User: The target is an AlpA family transcriptional regulator from Rhodobacterales.

Target sequence: MTALTNSTAIPAEPPKFSPAALVPNALLRTPDVCAVTGMARPTLYEAMAKGIFPRPIKLGEKSSAWGAAEVNMWCAYRLAGKTEDQLKTLVIELTEARKHCA

Starting binder sequence: GEEEEMSEEDRRRLLLVIRAMTNQFRFLFRLYVSKGRSVSLEEFREDLEIIFEIYLSNLPNPGARRELRRFWEIQSRRLIRLMKEAQ

Structure prediction before any mutation:
């Protein structure tokens, strides 16, 4: 039914960790995140706008990335069937934790 | 036997998975510490299990899966104890 088609805008295949996710403290760029999460680039952008996926950390004027551990935690929640509200809460917690990871 | 079923590639993957999972557990521990003093130990345990299940799914070899489960059982008890003490 049409309610089920919302899941087809998100890749049917569940997220899988990639070789990059096997490296502790790896920094992931947009192509890596798309590959790991299974989200197409427009879907990733929309998820960030909705607060469902964390925004990247600025590395410089033109450079941004995500920590692999944050992305992996998000993927774990997705595979566990967490709700959209639970994902939003995770994003807030991940963002707040950045203040303490120095 | 199961030992014969674990190829060198399976062993290498198991070691990589153990290292990656351990690092993710450490990240989760720090995440929960950063939440403050009202942390639910049950939620922490559930998140550890979710992480474990993800990494377990990346090990097709039965022997490797058994080894990862043993490692997880030991580490999860240790981490839960440390989280309780950090409260």
């Amino acid at each position: 039914m049409t309610a089920l088609t919302n899941s087809t805008a998100i890749p049917a295949e569940p997220p899988k960790f990639s070789p990059a996710a096997l490296v502790p403290n790896a920094l992931l760029r947009t192509p890596d995140v798309c590959a790991v999460t299974g989200m197409a680039r427009p879907t990733l952008y929309e998820a960030m706008a909705k607060g469902i996926f964390p925004r990247p950390i600025k590395l410089g004027e033109k450079s941004s990335a995500w920590g692999a551990a944050e992305v992996n935690m998000w993927c774990a929640y997705r595979l566990a069937g967490k709700t959209e509200d639970q994902l939003k809460t995770l994003v807030i917690e991940l963002t707040e934790a950045r203040k303490h990871c120095a | 036997g199961e030992e014969e079923e674990m190829s060198e590639e399976d062993r290498r993957r198991l070691l990589l998975v153990i290292r990656a999972m351990t690092n993710q557990f450490r990240f989760l521990f720090r995440l929960y510490v950063s939440k403050g003093r009202s942390v639910s130990l049950e939620e922490f345990r559930e998140d550890l299990e979710i992480i474990f299940e993800i990494y377990l799914s990346n090990l097709p070899n039965p022997g490797a899966r058994r080894e990862l489960r043993r490692f997880w059982e030991i580490q999860s008890r240790r981490l839960i104890r440390l989280m309780k003490e950090a409260q």

All structures and binding outcomes here are computed, and none has been checked by experiment.

Does serine in place of the binder's Ala20 leave predicted binding unchanged?

Reply: No, predicted binding goes up. Both side chains, on the binder's first helix, rest against the target's Leu22, so the contacts don't explain the gain. This mutant becomes the parent, the best design so far, on which the next mutation is made.

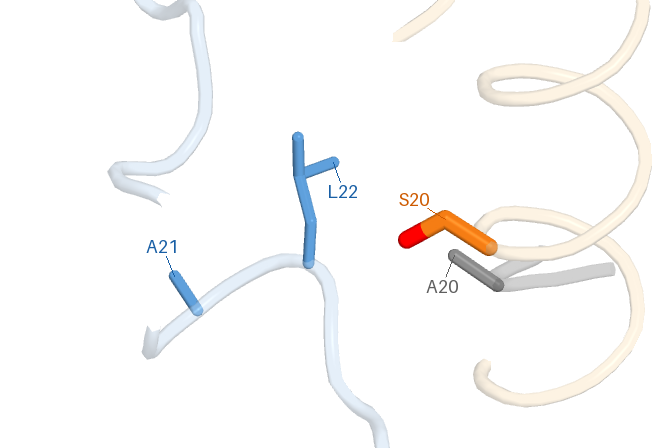
Serine in place of Ala20 near the target's Ala21 and Leu22, with the old side chain gray, the new one orange and target residues blue. Only one of the repeated predictions is pictured each time, with dashes for its possible hydrogen bonds; a bond that most other predictions lack is treated as absent in the text.

User: Say whether glutamine in place of Leu31 is expected to hurt or help binding.

Reply: It hurts badly in the prediction. Leucine, on the first helix, packs against the target's Glu93 and Leu94, while the mutant has no reliable bound pose. A polar amide probably suits this greasy contact poorly. Leu31 stays.

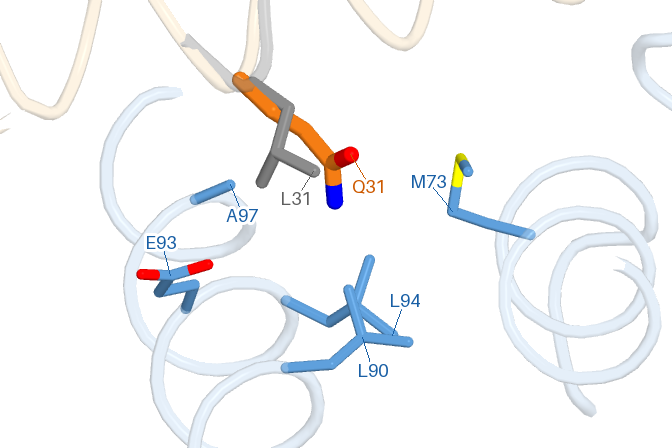
Glutamine in place of Leu31, overlaid on the parent's pose, near the target's Met73, Glu93 and Leu94.

User: Say what asparagine in place of Phe27 does to the modelled interaction.

Reply: It loosens it greatly. The ring, one helical turn before Leu31, lies against the target's Ala69, Glu70 and Leu94. With asparagine the binder cannot be placed with confidence, plausibly because a small polar group cannot replace that broad nonpolar surface. Phe27 stays.

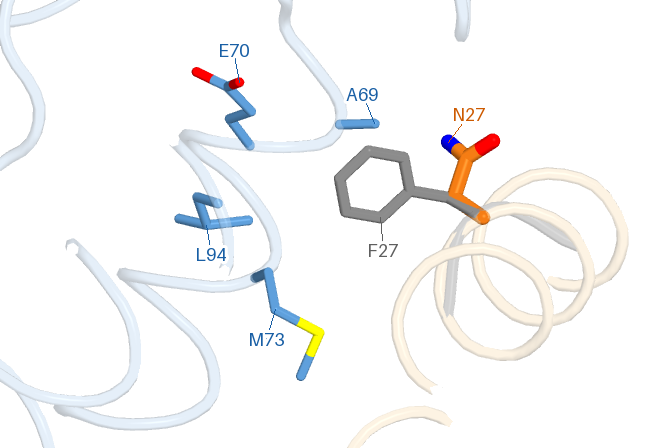
Asparagine in place of Phe27, overlaid on the parent's pose, near the target's Ala69, Glu70 and Leu94.

User: With glutamate in place of Asp47, is the mutant predicted to bind worse than the parent?

Reply: Yes, it is predicted to bind much worse. Either acid, on the binder's second helix, hydrogen-bonds to the target's Tyr77 and packs against it, so the contacts leave the drop unexplained. The extra length may fit awkwardly. Aspartate is kept.

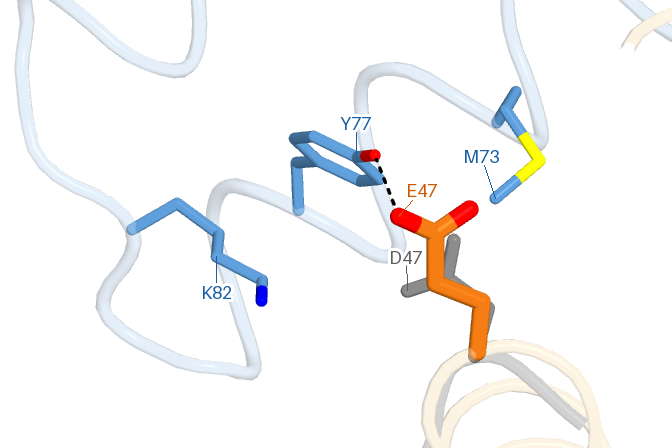
Glutamate in place of Asp47, with the target's Met73, Tyr77 and Lys82.

User: Would leucine in place of Asn58 tighten or loosen the predicted grip?

Reply: Neither, likely. Asparagine, on the second helix, touches the target's Phe17, and leucine also reaches its Leu22. The added nonpolar contact brings no clear benefit, so the parent stands.

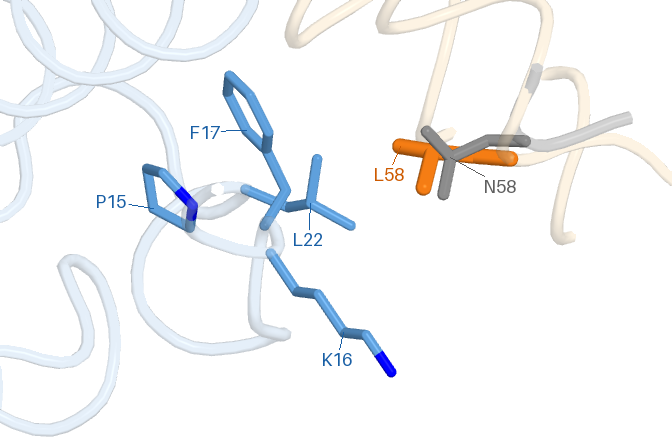
Leucine in place of Asn58, with the target's Phe17 and Leu22.

User: Does leucine in place of Gln24 leave computed binding unchanged?

Reply: No, computed binding falls sharply. Glutamine, on the first helix, packs on the target's Ala69 and hydrogen-bonds to that residue's backbone and to Asn72. Leucine touches both residues but cannot make those bonds, and the pose shifts. The amide may help hold the binder in register, and it stays.

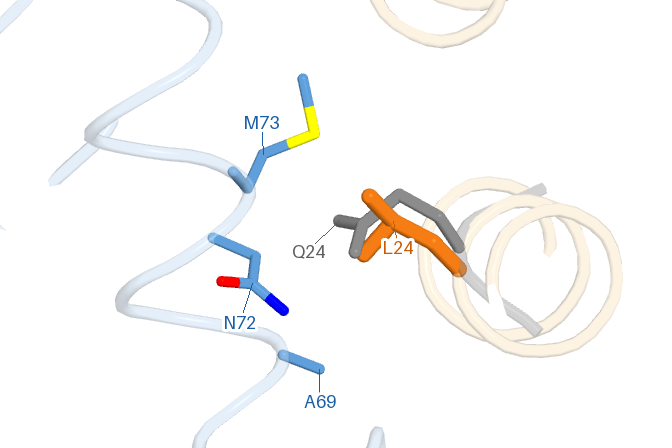
Leucine in place of Gln24, with the target's Ala69, Asn72 and Met73.

User: Say whether aspartate in place of Ser57 hurts or helps predicted binding.

Reply: It hurts. Serine, on the second helix, only grazes the target's Pro15. Aspartate forms a salt bridge with the target's Lys16, but the binder's Ser34 loses contact with the target's Ala97. The new charge pair may come at a cost to the fit elsewhere. Serine remains.

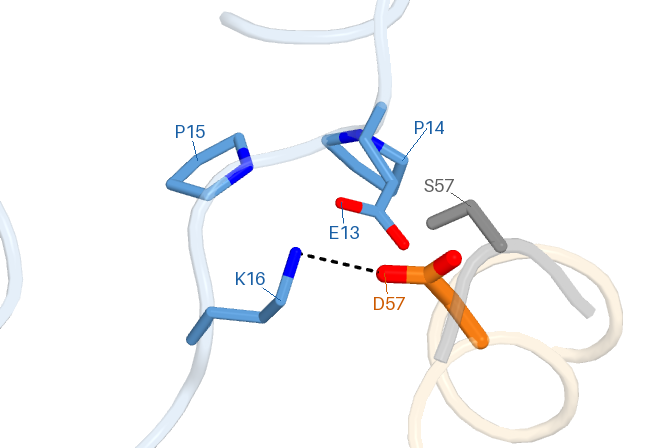
Aspartate in place of Ser57, with the target's Pro15 and Lys16.

User: Say what leucine in place of Ile51 does to the predicted interaction.

Reply: It tightens it. Both isomers pack from the second helix onto the target's Met73, so the contacts alone give no reason. Leucine branches farther from the backbone and generally suits helices better, which may improve the fit. This mutant is the new parent.

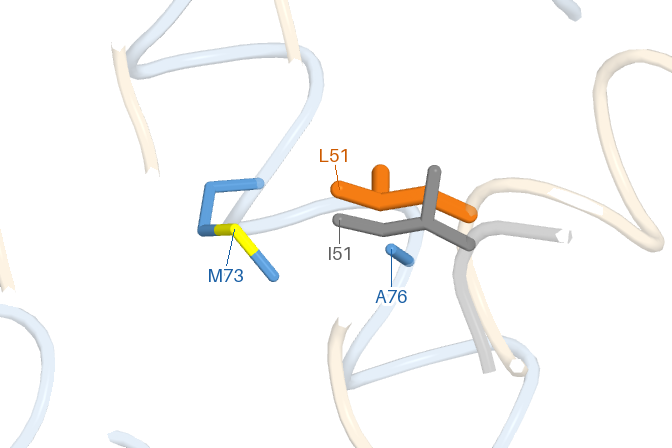
Leucine in place of Ile51, with the target's Met73 and Ala76.

User: With tyrosine in place of Ile54, is the mutant expected to bind worse than the parent?

Reply: No, it is expected to bind better. Isoleucine, on the second helix, packs against the target's Phe17, Ala76 and Leu79. Tyrosine keeps these, extends to Cys75 and Asn72, and hydrogen-bonds to Asn72. Elsewhere, the binder's Ile50 gains contact with the target's Tyr77, while Ser20 loses a hydrogen bond it makes in the parent to the backbone of the target's Leu22. A large ring with a polar tip seems to suit this mostly nonpolar patch with an amide at its edge. Tyr54 is carried forward.

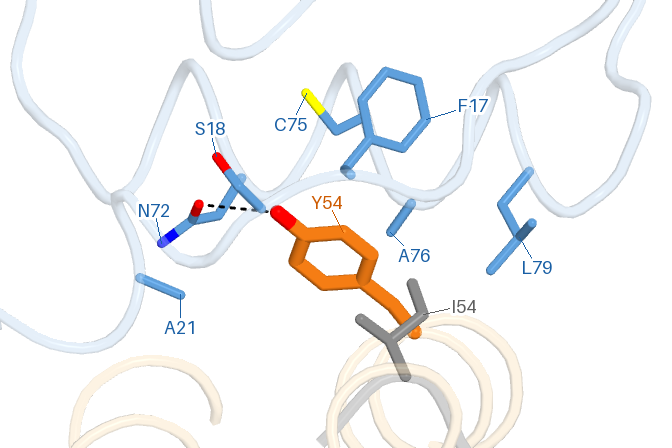
Tyrosine in place of Ile54, with the target's Phe17, Asn72, Cys75, Ala76 and Leu79.

User: Would alanine in place of Gln24 tighten or loosen the modelled grip?

Reply: Loosen it. Glutamine's bonds to the target's Ala69 and Asn72 vanish, and alanine makes no lasting contact. The binder's Leu16 and Tyr55 newly touch the target's Leu22 and Asn72 respectively, without making up the loss. Alanine and leucine both lack the amide, which suggests its hydrogen bonds matter. Gln24 stays.

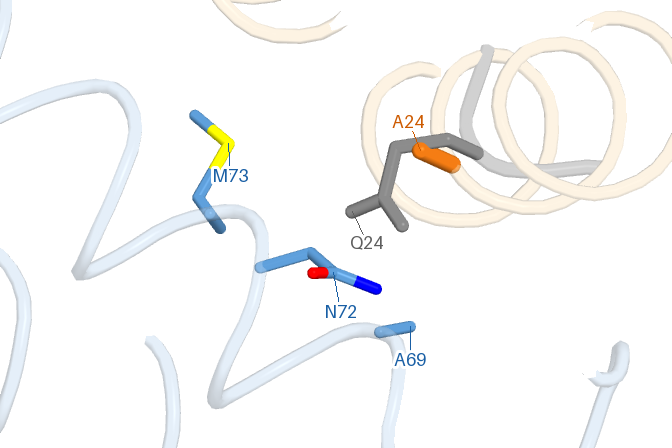
Alanine in place of Gln24, with the target's Ala69, Asn72 and Met73.

User: Does arginine in place of Ser34 leave predicted binding unchanged?

Reply: Yes, essentially unchanged. Serine, on the first helix, touches the target's His100, and arginine adds a hydrogen bond to that residue's backbone. Such a bond may be worth little when it pins down a long, flexible side chain. The parent keeps serine.

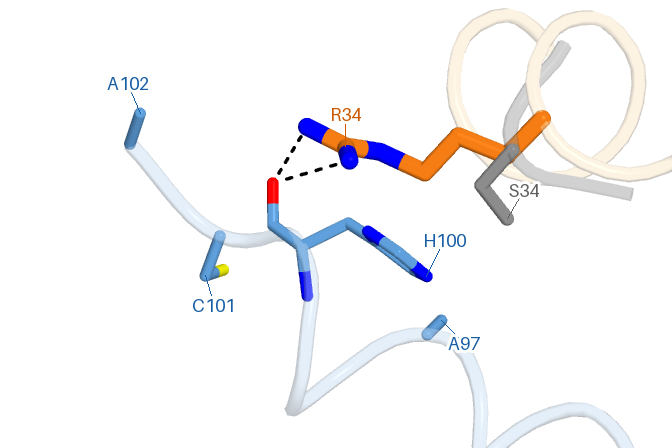
Arginine in place of Ser34, with the target's Ala97, His100 and Cys101.

User: Say whether asparagine in place of Glu53 is expected to hurt or help binding.

Reply: Neither. Both residues, on the second helix, merely brush the target's Leu79, so the charge probably contributes little. The mutation is not kept.

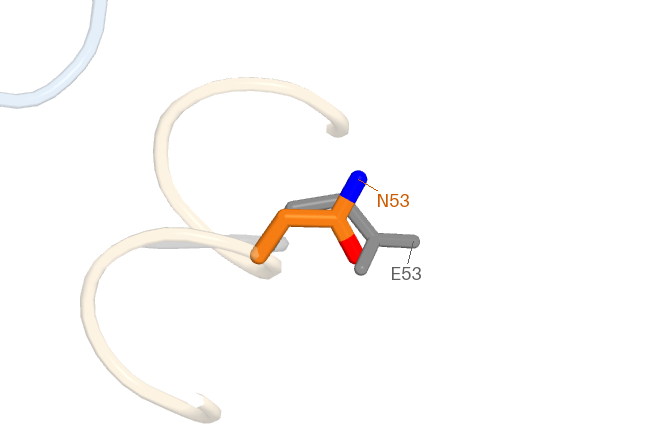
Asparagine in place of Glu53, with no target residue near enough to draw.

User: Say what isoleucine in place of Phe27 does to the computed interaction.

Reply: It loosens it. In this parent the ring contacts the target's Ala69 and Leu94, whereas isoleucine meets Met73 instead. The binder's Gln24 and Leu31 also pick up Met73, and its Ser34 loses the target's His100. Taken with the asparagine mutant, this suggests the site needs the ring's size and shape as well as its greasiness. Phe27 stays.

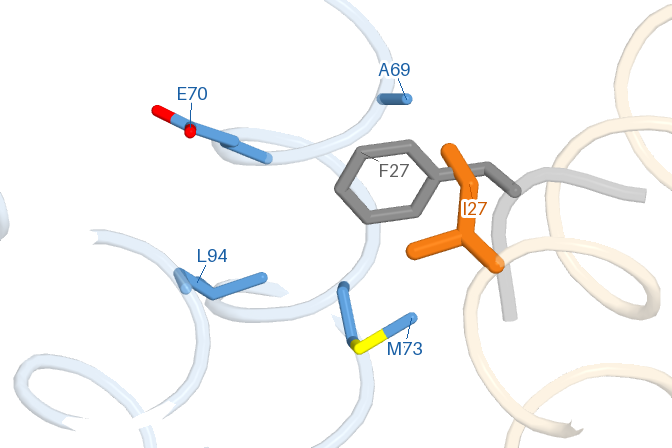
Isoleucine in place of Phe27, with the target's Ala69, Met73 and Leu94.

User: With alanine in place of Arg19, is predicted binding worse than the parent's?

Reply: No, it is predicted to be about the same. Arginine, on the first helix, has no stable contact with the target, and alanine only skims its Pro24. There seems little to lose or gain, and the parent stands.

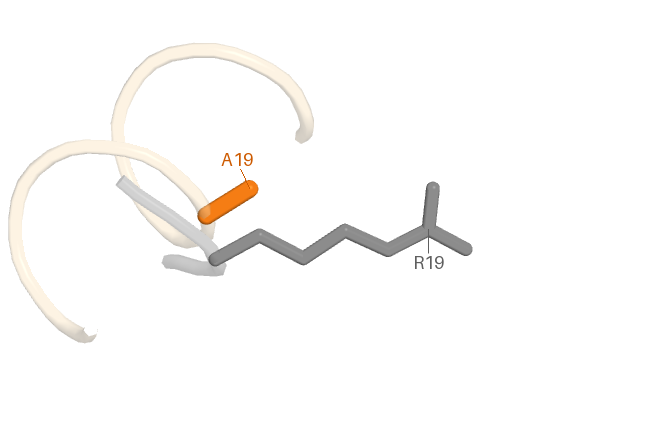
Alanine in place of Arg19, with no target residue near enough to draw.

User: Would aspartate in place of Asn23 tighten or loosen the predicted grip?

Reply: Neither, likely. These similarly shaped residues both lean from the first helix onto Pro24 in a target loop, a contact that appears indifferent to the charge. Asparagine remains.

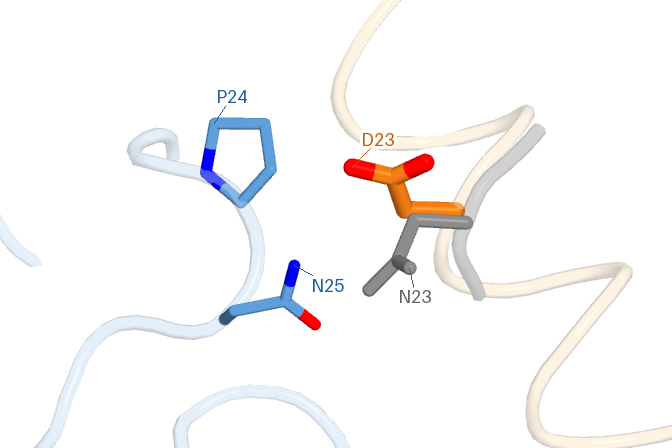
Aspartate in place of Asn23, with the target's Pro24 and Asn25.

User: Does threonine in place of Ile50 leave modelled binding unchanged?

Reply: Yes, more or less. Isoleucine, on the second helix, packs against the target's Ala76, Tyr77 and Ala80. The smaller threonine gives up only Ala80, which suggests that contact is dispensable. The parent keeps isoleucine.

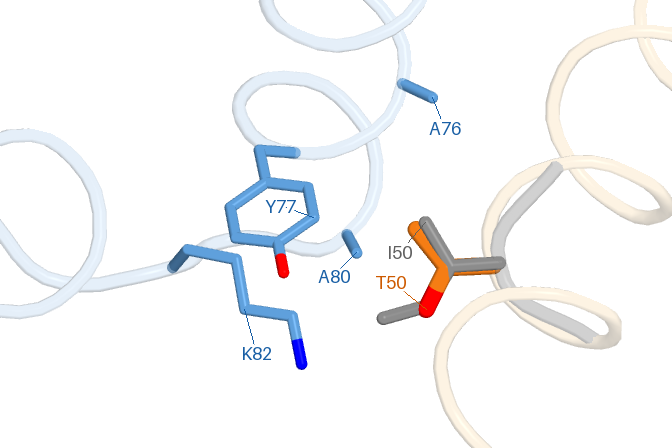
Threonine in place of Ile50, with the target's Ala76, Tyr77 and Ala80.

User: Say whether aspartate in place of Glu46 hurts or helps computed binding.

Reply: Neither. Glutamate, on the second helix, forms a salt bridge with Lys82 in a target loop, and the shorter aspartate holds no contact. The pair probably adds little, as is common for salt bridges open to water. Glu46 remains.

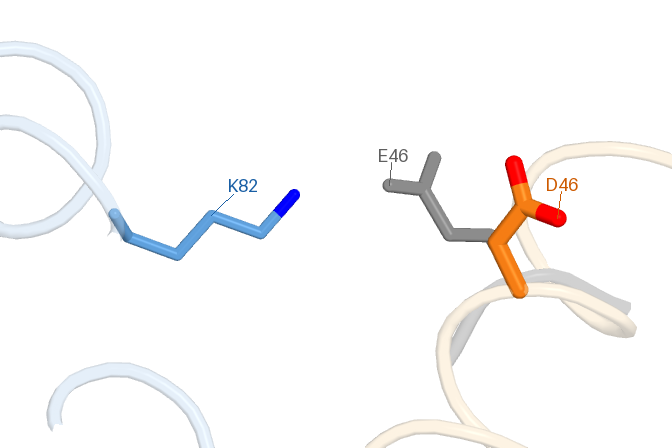
Aspartate in place of Glu46, with the target's Lys82.

User: Say what valine in place of Arg30 does to the predicted interaction.

Reply: Nothing notable; the predicted interaction holds. Arginine, on the first helix, just grazes the target's Cys101, and valine loses that touch at no evident cost. The parent stands.

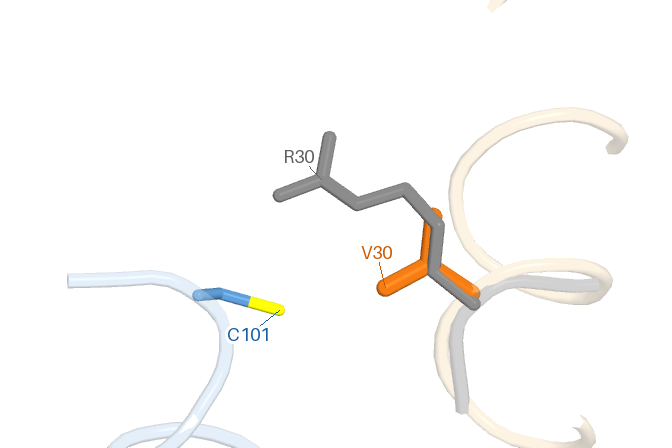
Valine in place of Arg30, with the target's Cys101.

User: Which design comes out best, and what does this target want from a binder?

Reply: The best carries serine in place of Ala20, leucine in place of Ile51 and tyrosine in place of Ile54. It has a confidently modelled interface and is predicted to bind far better than the starting binder.

Its sequence is: GEEEEMSEEDRRRLLLVIRSMTNQFRFLFRLYVSKGRSVSLEEFREDLEILFEYYLSNLPNPGARRELRRFWEIQSRRLIRLMKEAQ

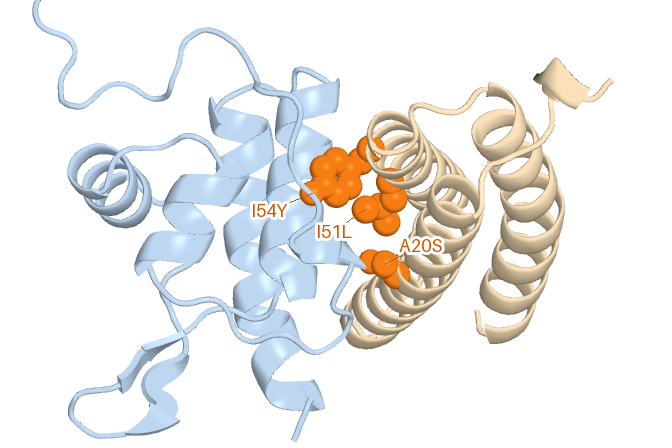
The final complex, with the target pale blue, the binder pale orange and the side chains that differ from the start as orange spheres.

The predictions favor two binder helices with closely fitted nonpolar side chains and precisely placed hydrogen bonds. On the first, they favor glutamine at 24 bonding to the target's Ala69 backbone and Asn72, phenylalanine at 27 against Ala69 and Leu94, leucine at 31 beside Glu93, and serine over alanine at 20. On the second, they favor the short aspartate at 47 for the target's Tyr77, leucine at 51 on Met73, and tyrosine at 54 covering Phe17, Cys75, Ala76 and Leu79 while bonding to Asn72.

Binder positions 19, 23, 30, 34, 46, 50, 53 and 58 tolerate the substitutions tried, and an extra contact alone is no promise of better predicted binding. The predictions argue against polar amides at 27 or 31, trading the ring at 27 for isoleucine, removing the amide at 24, lengthening the acid at 47, and placing aspartate at 57.